Designing a nanobody against a bacterial dehydratase

The starting design is a 118-residue nanobody that sits against 3-hydroxyacyl-[acyl-carrier-protein] dehydratase from Bacteroidota, using both its CDR loops and its framework. All structures here are models, and every effect on binding is computed rather than measured.

Target sequence: MLIPHFYSVKEFNFTDNQLKSIIELNPEHDVFKGHFPNNPVTPGVCMLQILKELTEQATNTNLFIKECSNVKFMALINPEVNPILEITIDINPLEENFKIKASASFNETVALKVNALLTQQL

Starting design: QVQLVESGGGLVQAGGSLRLSCVVSGSITRGDYLGWYRQAPGKQRELVAAIFYYGVKIYVDSVKGRFTISKDNAKKTVYLQMNSLKPEDTADYFCNLINLADGGKSVWGQGTQVTVSS

In silico complex, binder last:
């Protein structure tokens, strides 16, 4: 975990090239003190890091984000109000890489959609 | 301590260009994410573009094809080249760094104002 104690995995189900996971953000994390005082918002790059890390767990492979496309931040994620996120990642092997299509949601609100290409080598 | 200093903001007409710079100073061991965020009046700060320490770049859809993030490791500087500017790009622009050696702390600059007139 690149950012220690930023989130915890509560459920992790990987079948048929689809990961369904439930994570809990830590609203007391120092990242949120600077992002933003009295109005915590989960940084978009931290969400991309989480998606990469969940994919690494599902594939048991160290990965790097090679490309991101179709990145949409559709709702702000306040970890004090909505710390529980439902994550869906379609993970498709592509040669030595993984093509993913991911979403993050809270209470049926889709907050993030992204397509990415993850590689084992830079 | 790590400090970020943005520059390059200003007033520009729609269709124009600006280049923002973010100089990273102080003692750092590694920055894993360097990014540009923006905050329009009355809105929350949002990601615009980011560059990972290994050089990969990401952009939000609203700026893709118009903005380019880059970095110069020797100068410890991150750039945002903004082309084809629109009035909706008007905001305060902030540089951000997340540093693993400092417990994943998010470090912010003071911001630089970009105003795009029609």

Residues are numbered sequentially along each chain, not by an antibody scheme. Binder Y33, in CDR1, rests on the target helix carrying V45 and Q49 and hydrogen bonds to Q49. In CDR2, F52, Y54 and V56 gather around the target strand at F64, I65 and K66, while I58 meets target L48 and C68. L100, in CDR3, reaches target L2 and I3. From the framework, L47 and V60 cover target F73, and R45 and W108 meet target F36.

Each candidate adds paired mutations to the reference, the best design so far, and is compared with it. Pairing means that an outcome can seldom be assigned to either mutation alone.

1. I98D/G104P, both in CDR3, is predicted to be harmful, and the model cannot place the binder with confidence. In the reference, I98 grazes target V45 and C46, and G104 lies lightly against target I3, H29 and V31. Aspartate brings a charge toward nonpolar side chains, while proline restricts a backbone that glycine left flexible. Either could be the problem. The starting design remains the reference.

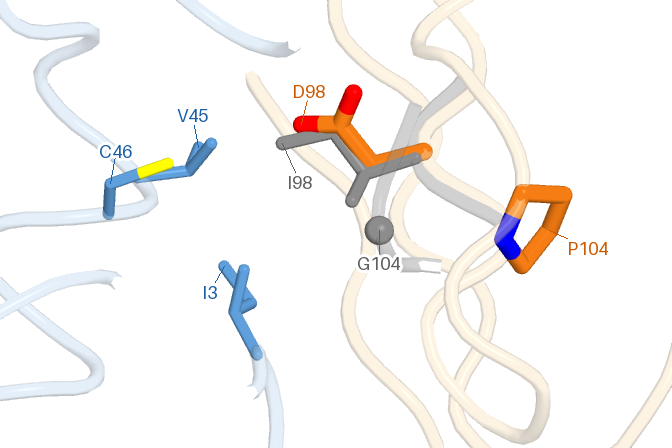
G104P and I98D near target I3, V45 and C46, with the candidate laid onto the earlier pose; old side chains are gray, new ones orange and target residues blue. Only one of the repeated predictions is pictured each time, with dashes for its possible hydrogen bonds; only those that persist from model to model count as bonds in the text.

2. F52L/G103S is predicted to be helpful. At CDR2 position 52, leucine keeps the contact that phenylalanine made with target I65. In CDR3, G103 only brushed target H29, and serine brushes P4 as well. Elsewhere, binder L100 gains target Q49 and binder V56 loses I65. A smaller, still hydrophobic residue may fit more comfortably beside I65, although the serine could also contribute. Both mutations enter the reference.

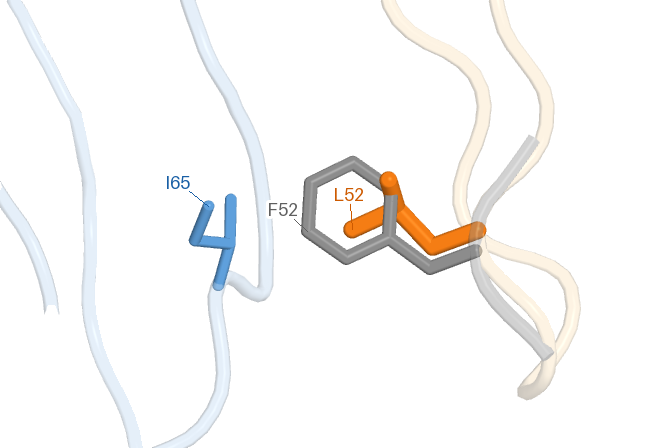
F52L beside target I65.

3. The prediction for Y54D/G104A is harmful, with no reliable binding pose. The ring of Y54 in CDR2 lay against target F64, I65 and L122, and the residue hydrogen bonded to the I65 backbone. Aspartate offers much less nonpolar surface. Alanine adds a methyl group where G104 skirted target I3, H29 and V31, and narrows the loop's backbone options. The two effects cannot be separated here, and neither mutation is kept.

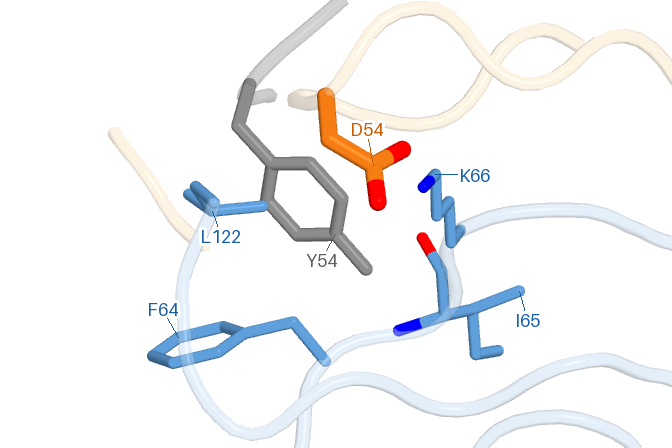
Y54D with target F64, I65, K66 and L122.

4. Y54D/S106V is predicted to be very helpful. D54 only grazes target F64 and I65, giving up the tyrosine's hydrogen bond and its contact with L122. In CDR3, S106 touched target V31, and valine covers both V31 and G34, a plausible gain from matching nonpolar surfaces. Framework Y37 now meets target H35 and F36 and hydrogen bonds to H35, while binder Q44, D61 and I98 lose target L76, N70 and V45, respectively. Y54D also appears in candidate 3, so aspartate is evidently tolerated with a suitable partner, though it need not be a benefit itself. This becomes the reference.

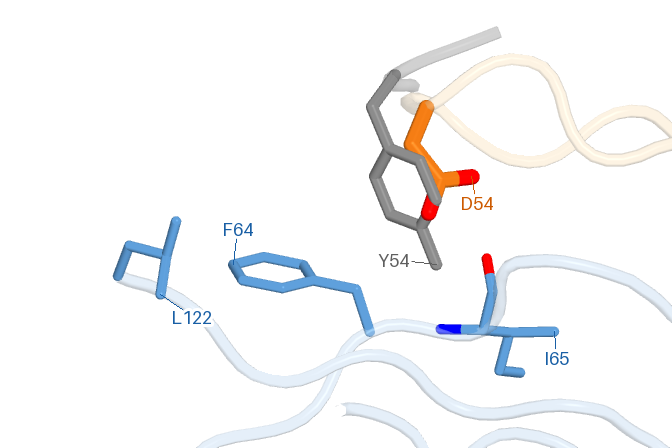
Y54D with target F64, I65 and L122.

5. I58T/G104N is predicted to be very harmful, and leaves the binder's position uncertain. I58, in CDR2, sat against target L48 and C68. Threonine is also branched, but it is shorter and presents a hydroxyl to this hydrophobic patch. Asparagine adds a polar side chain where G104 passed close to target H29, D30 and V31. Poorer packing and a disturbed loop are both plausible causes, and the reference stands.

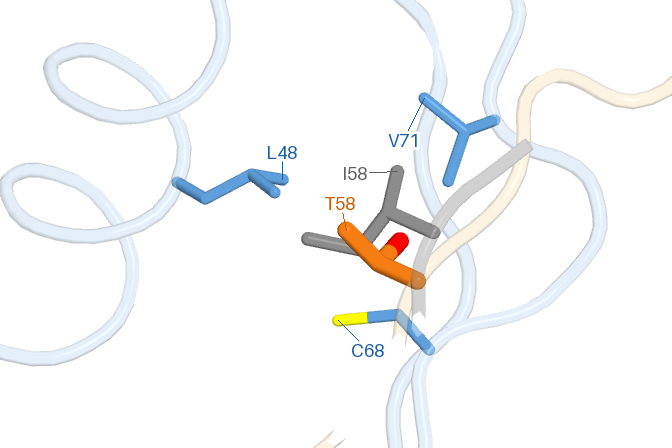
I58T with target L48, C68 and V71.

6. For Y33G/L100F, the predicted effect is strongly harmful, and no trustworthy pose emerges. Y33 supplied a ring against target V45 and a hydrogen bond to Q49, and glycine can provide neither. L100 rested on target C46 and Q49, where a rigid phenyl ring may not fit. Both mutations alter the binder's hold on the same helix, and both are dropped.

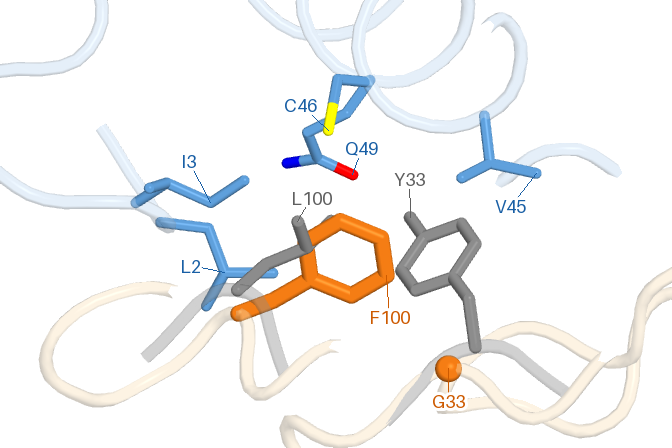
L100F and Y33G among target L2, I3, V45, C46 and Q49.

7. V56A/S103G is predicted to be very helpful. V56, in CDR2, touched target I65 and K66 in the reference, and alanine keeps only I65. Neighbouring binder D54 now settles against target F64. Position 103 returns to its original glycine, with the same faint contacts to target H29, D30 and V31 that serine had. A smaller residue at 56 may let CDR2 sit more snugly along the strand, or glycine may relax CDR3. Both mutations are carried forward.

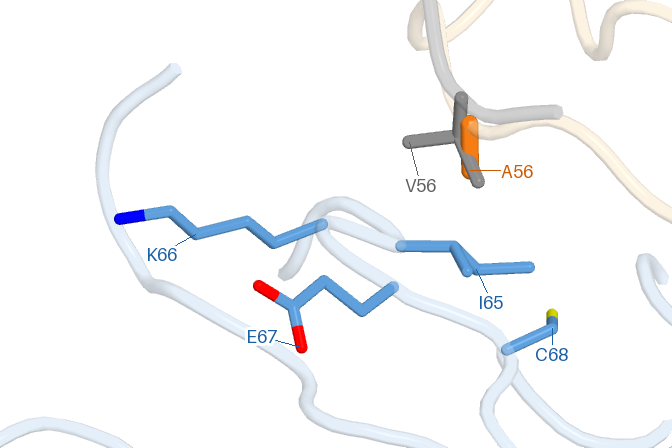
V56A alongside target I65, K66, E67 and C68.

8. D54N/Y59L, both in CDR2, is predicted to be harmful. In the reference, D54 lies against target F64 and I65 and hydrogen bonds to the I65 backbone. Asparagine preserves the bond but loses the packing. Leucine at 59, like the tyrosine, only skims target V71. Binder D61 gains a backbone hydrogen bond with V71, but binder L52 loses target V45 and binder L100 loses target L2. The added bond apparently does not compensate for the lost nonpolar contacts, and the reference is unchanged.

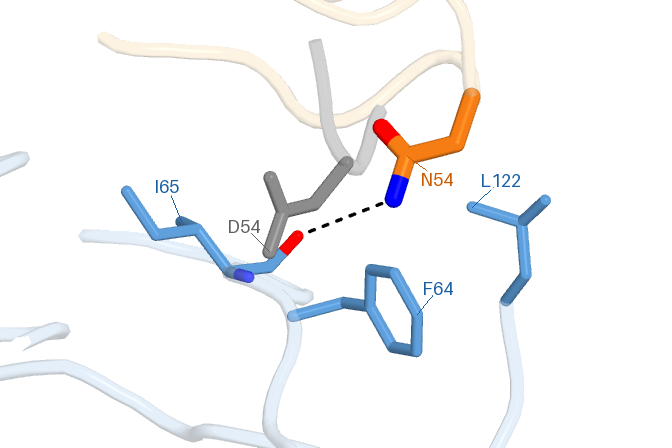
D54N with target F64, I65 and L122, the old binder laid onto the new pose.

9. L52Q/I98A is predicted to be very harmful, and the model finds no convincing way to seat it. L52 bridged target V45, L48 and I65, a hydrophobic cluster that offers glutamine's amide few partners. I98 rested on target P43, which alanine may be too short to reach. Both mutations remove nonpolar surface from the interface, and neither is retained.

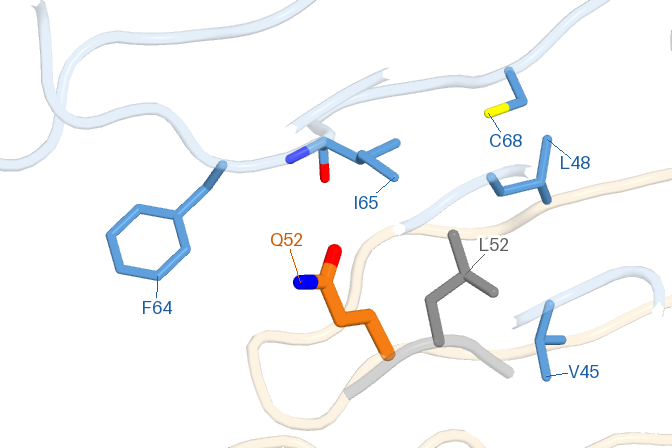
L52Q among target V45, L48, F64, I65 and C68.

10. A strongly harmful effect is predicted for L52A/G104Q. Alanine at 52 makes no consistent contact with the target, so the bridge across V45, L48 and I65 disappears, and binder I58 also loses target C68. Glutamine at 104 leans on target H29, where glycine only skirted H29, D30 and V31. Read alongside candidate 9, this suggests that position 52 needs both hydrophobicity and reach, though each test includes another mutation. The reference stays.

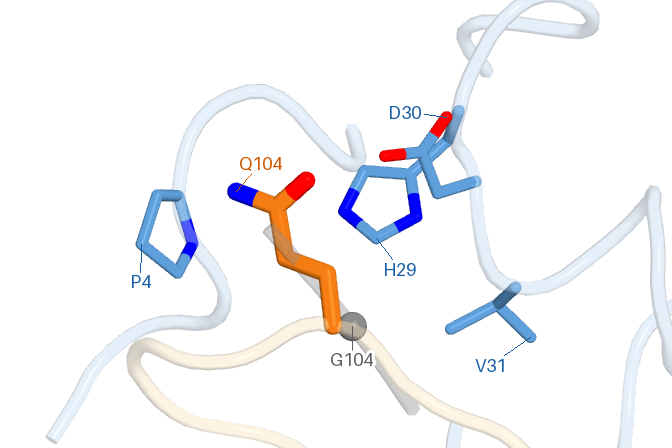
G104Q near target P4, H29, D30 and V31.

11. Y33W/I98L is predicted to be very harmful. Tryptophan spreads over target V45, C46 and Q49, but lacks the hydrogen bond that tyrosine made to Q49. Leucine at 98 keeps the isoleucine's contact with target P43. The lost bond, the larger ring or the altered branching at 98 could each matter. Touching more of the target does not ensure a better fit, and the candidate is set aside.

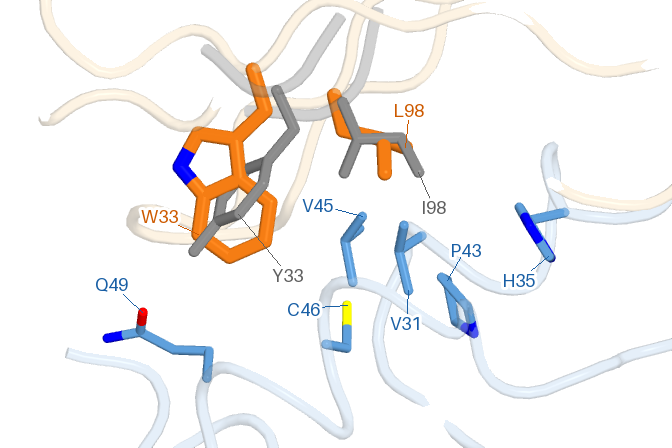
Y33W and I98L with target V31, H35, P43, V45, C46 and Q49.

12. A50Q/Y59R, both in CDR2, is also predicted to be very harmful. A50 just reached target V45, and glutamine presses against it. Arginine at 59 loses the tyrosine's faint contact with target V71. Binder I98 gains V45, and binder L100 shifts from target L2 to I3. A long polar residue beside V45 may be costly to bury, although the contacts alone do not explain so large an effect. Neither mutation is kept.

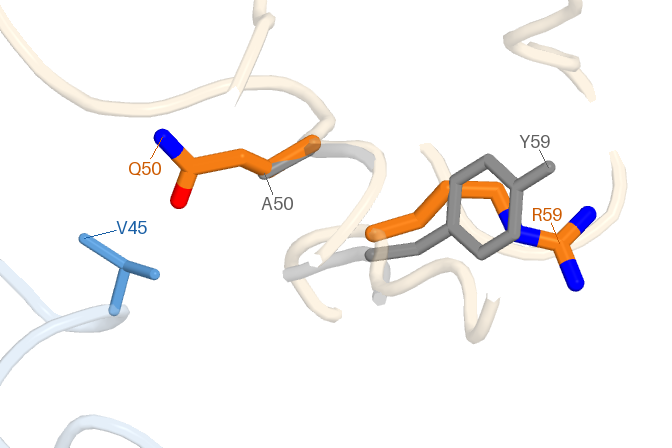
A50Q and Y59R with target V45.

13. The CDR2 pair A50V/Y53W is predicted to be harmful. Valine makes firmer contact with target V45 than alanine did, and binder I98 gains V45 too. Y53 only brushed target K52, whereas tryptophan lies against target L2 and F64. These added hydrophobic contacts look favorable and do not explain the outcome, though crowding is one possibility. The reference holds.

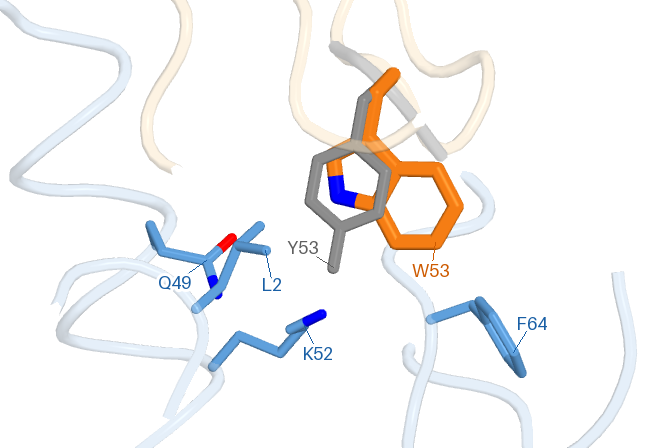
Y53W among target L2, Q49, K52 and F64.

14. Y33H/G104T is predicted to be harmful. Histidine keeps both the contact with target V45 and the hydrogen bond to Q49. Threonine presses on target H29, D30 and V31, which glycine only grazed. Binder Y53 gains target Q49 and K52, but binder L52 loses I65. Because histidine preserves the tyrosine's interactions, some suspicion falls on position 104, although a smaller, more polar ring at 33 may also have a cost. The pair is discarded.

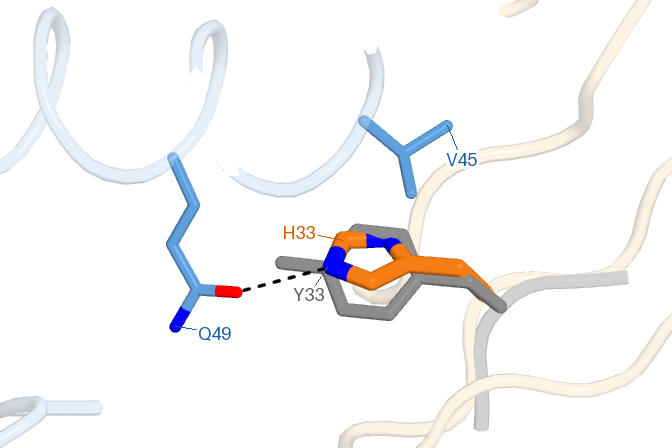
Y33H with target V45 and Q49.

15. With I58F/G103M, the prediction is very harmful. I58 nestled among target L48, C68, V71 and F73. Phenylalanine keeps L48 and F73 and gains V45, but loses C68 and V71, while framework L47 loses target F73. Methionine at 103 rests on target D30, a poor chemical match, in place of glycine's light contacts with H29, D30 and V31. The patch around 58 seems to select for shape as well as hydrophobicity. The reference is retained.

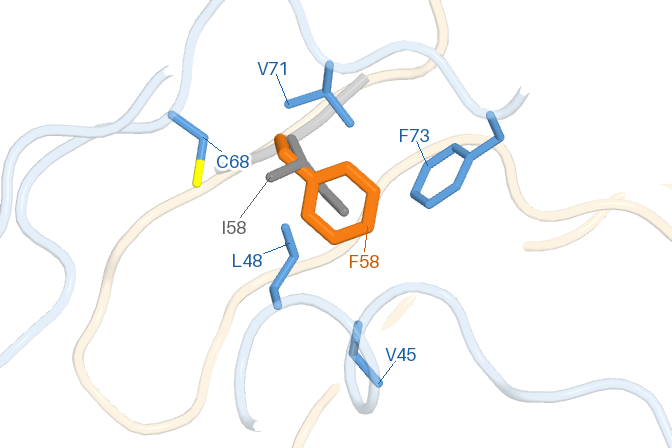
I58F among target V45, L48, C68, V71 and F73.

16. A56L/G103P is predicted to be strongly harmful. Leucine keeps the alanine's contact with target I65 and adds E67, while proline at 103 grazes only D30, losing H29 and V31. Binder D102 gains target H5, but binder L52 loses V45 and I65, and binder D54 loses F64. That last change reverses the gain in candidate 7, consistent with bulk at 56 holding CDR2 away from the strand. Proline may also strain CDR3. Neither mutation is adopted.

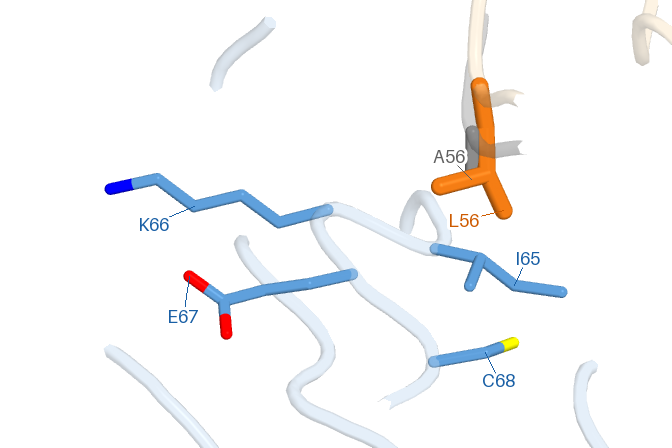
A56L alongside target I65, K66, E67 and C68.

17. I98Y/G104R is predicted to be very harmful. Tyrosine keeps the isoleucine's contact with target P43, adds V45 and H35, and hydrogen bonds to H35. Meanwhile, framework Y37 loses its own bond to H35 and its packing with H35 and F36, so the new ring appears to displace an existing interaction. Arginine at 104 touches target D30 alone, where glycine skirted H29 through V31, and no salt bridge is evident. Binder Q44, Y53 and D61 gain target L76, L2 and N70, respectively, without rescuing the candidate. The reference stays.

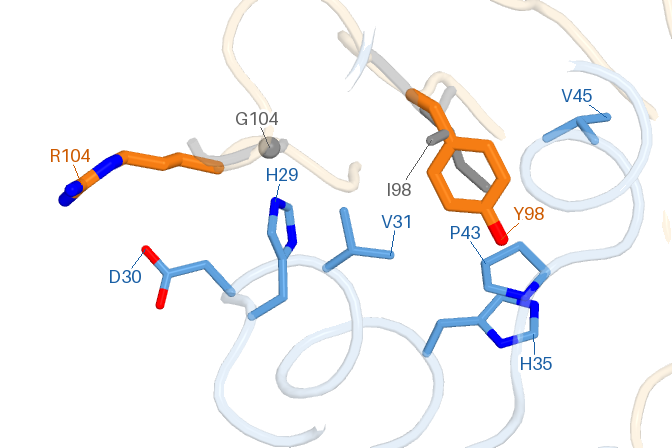
I98Y and G104R with target H29, D30, V31, H35, P43 and V45.

The best design overall is candidate 7, which differs from the start by F52L/Y54D/V56A/S106V, position 103 having returned to glycine. Its predicted binding is far better than that of the starting design, and its interface is modelled with confidence.

Final design: QVQLVESGGGLVQAGGSLRLSCVVSGSITRGDYLGWYRQAPGKQRELVAAILYDGAKIYVDSVKGRFTISKDNAKKTVYLQMNSLKPEDTADYFCNLINLADGGKVVWGQGTQVTVSS

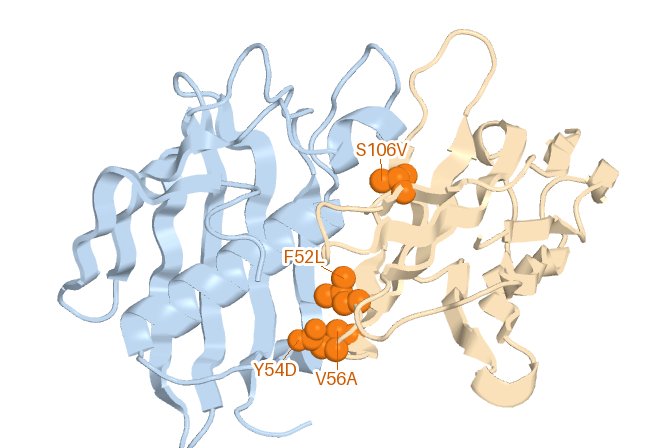
The final complex, with the target pale blue, the binder pale orange and side chains that differ from the start shown as orange spheres.

The predictions favor closely fitting aliphatic side chains on this target's hydrophobic surface. Binder L52 spans target V45, L48 and I65, and binder I58 fits among L48, C68, V71 and F73. In CDR3, I98 meets target P43, L100 meets L2 and C46, and V106 covers V31 and G34. The framework completes the surface, with L47 and V60 on target F73 and with Y37, R45 and W108 on target F36.

Polar groups are favored where they find a partner. Binder Y33 hydrogen bonds to target Q49, Y37 to H35 and Q44 to N39, while D54 and W108 bond to the backbone at target I65 and G34, respectively.

Elsewhere the predictions favor small residues: alanine at binder positions 50 and 56, and glycine at 103 and 104. Every candidate that replaces G104 is predicted to be harmful, though each carries a second mutation. With the same caution about pairs, the changes to avoid are polar or shortened side chains at 52, 58 and 98, aromatic rings at those three positions, replacement of Y33, and extra bulk that gains a contact while displacing its neighbours.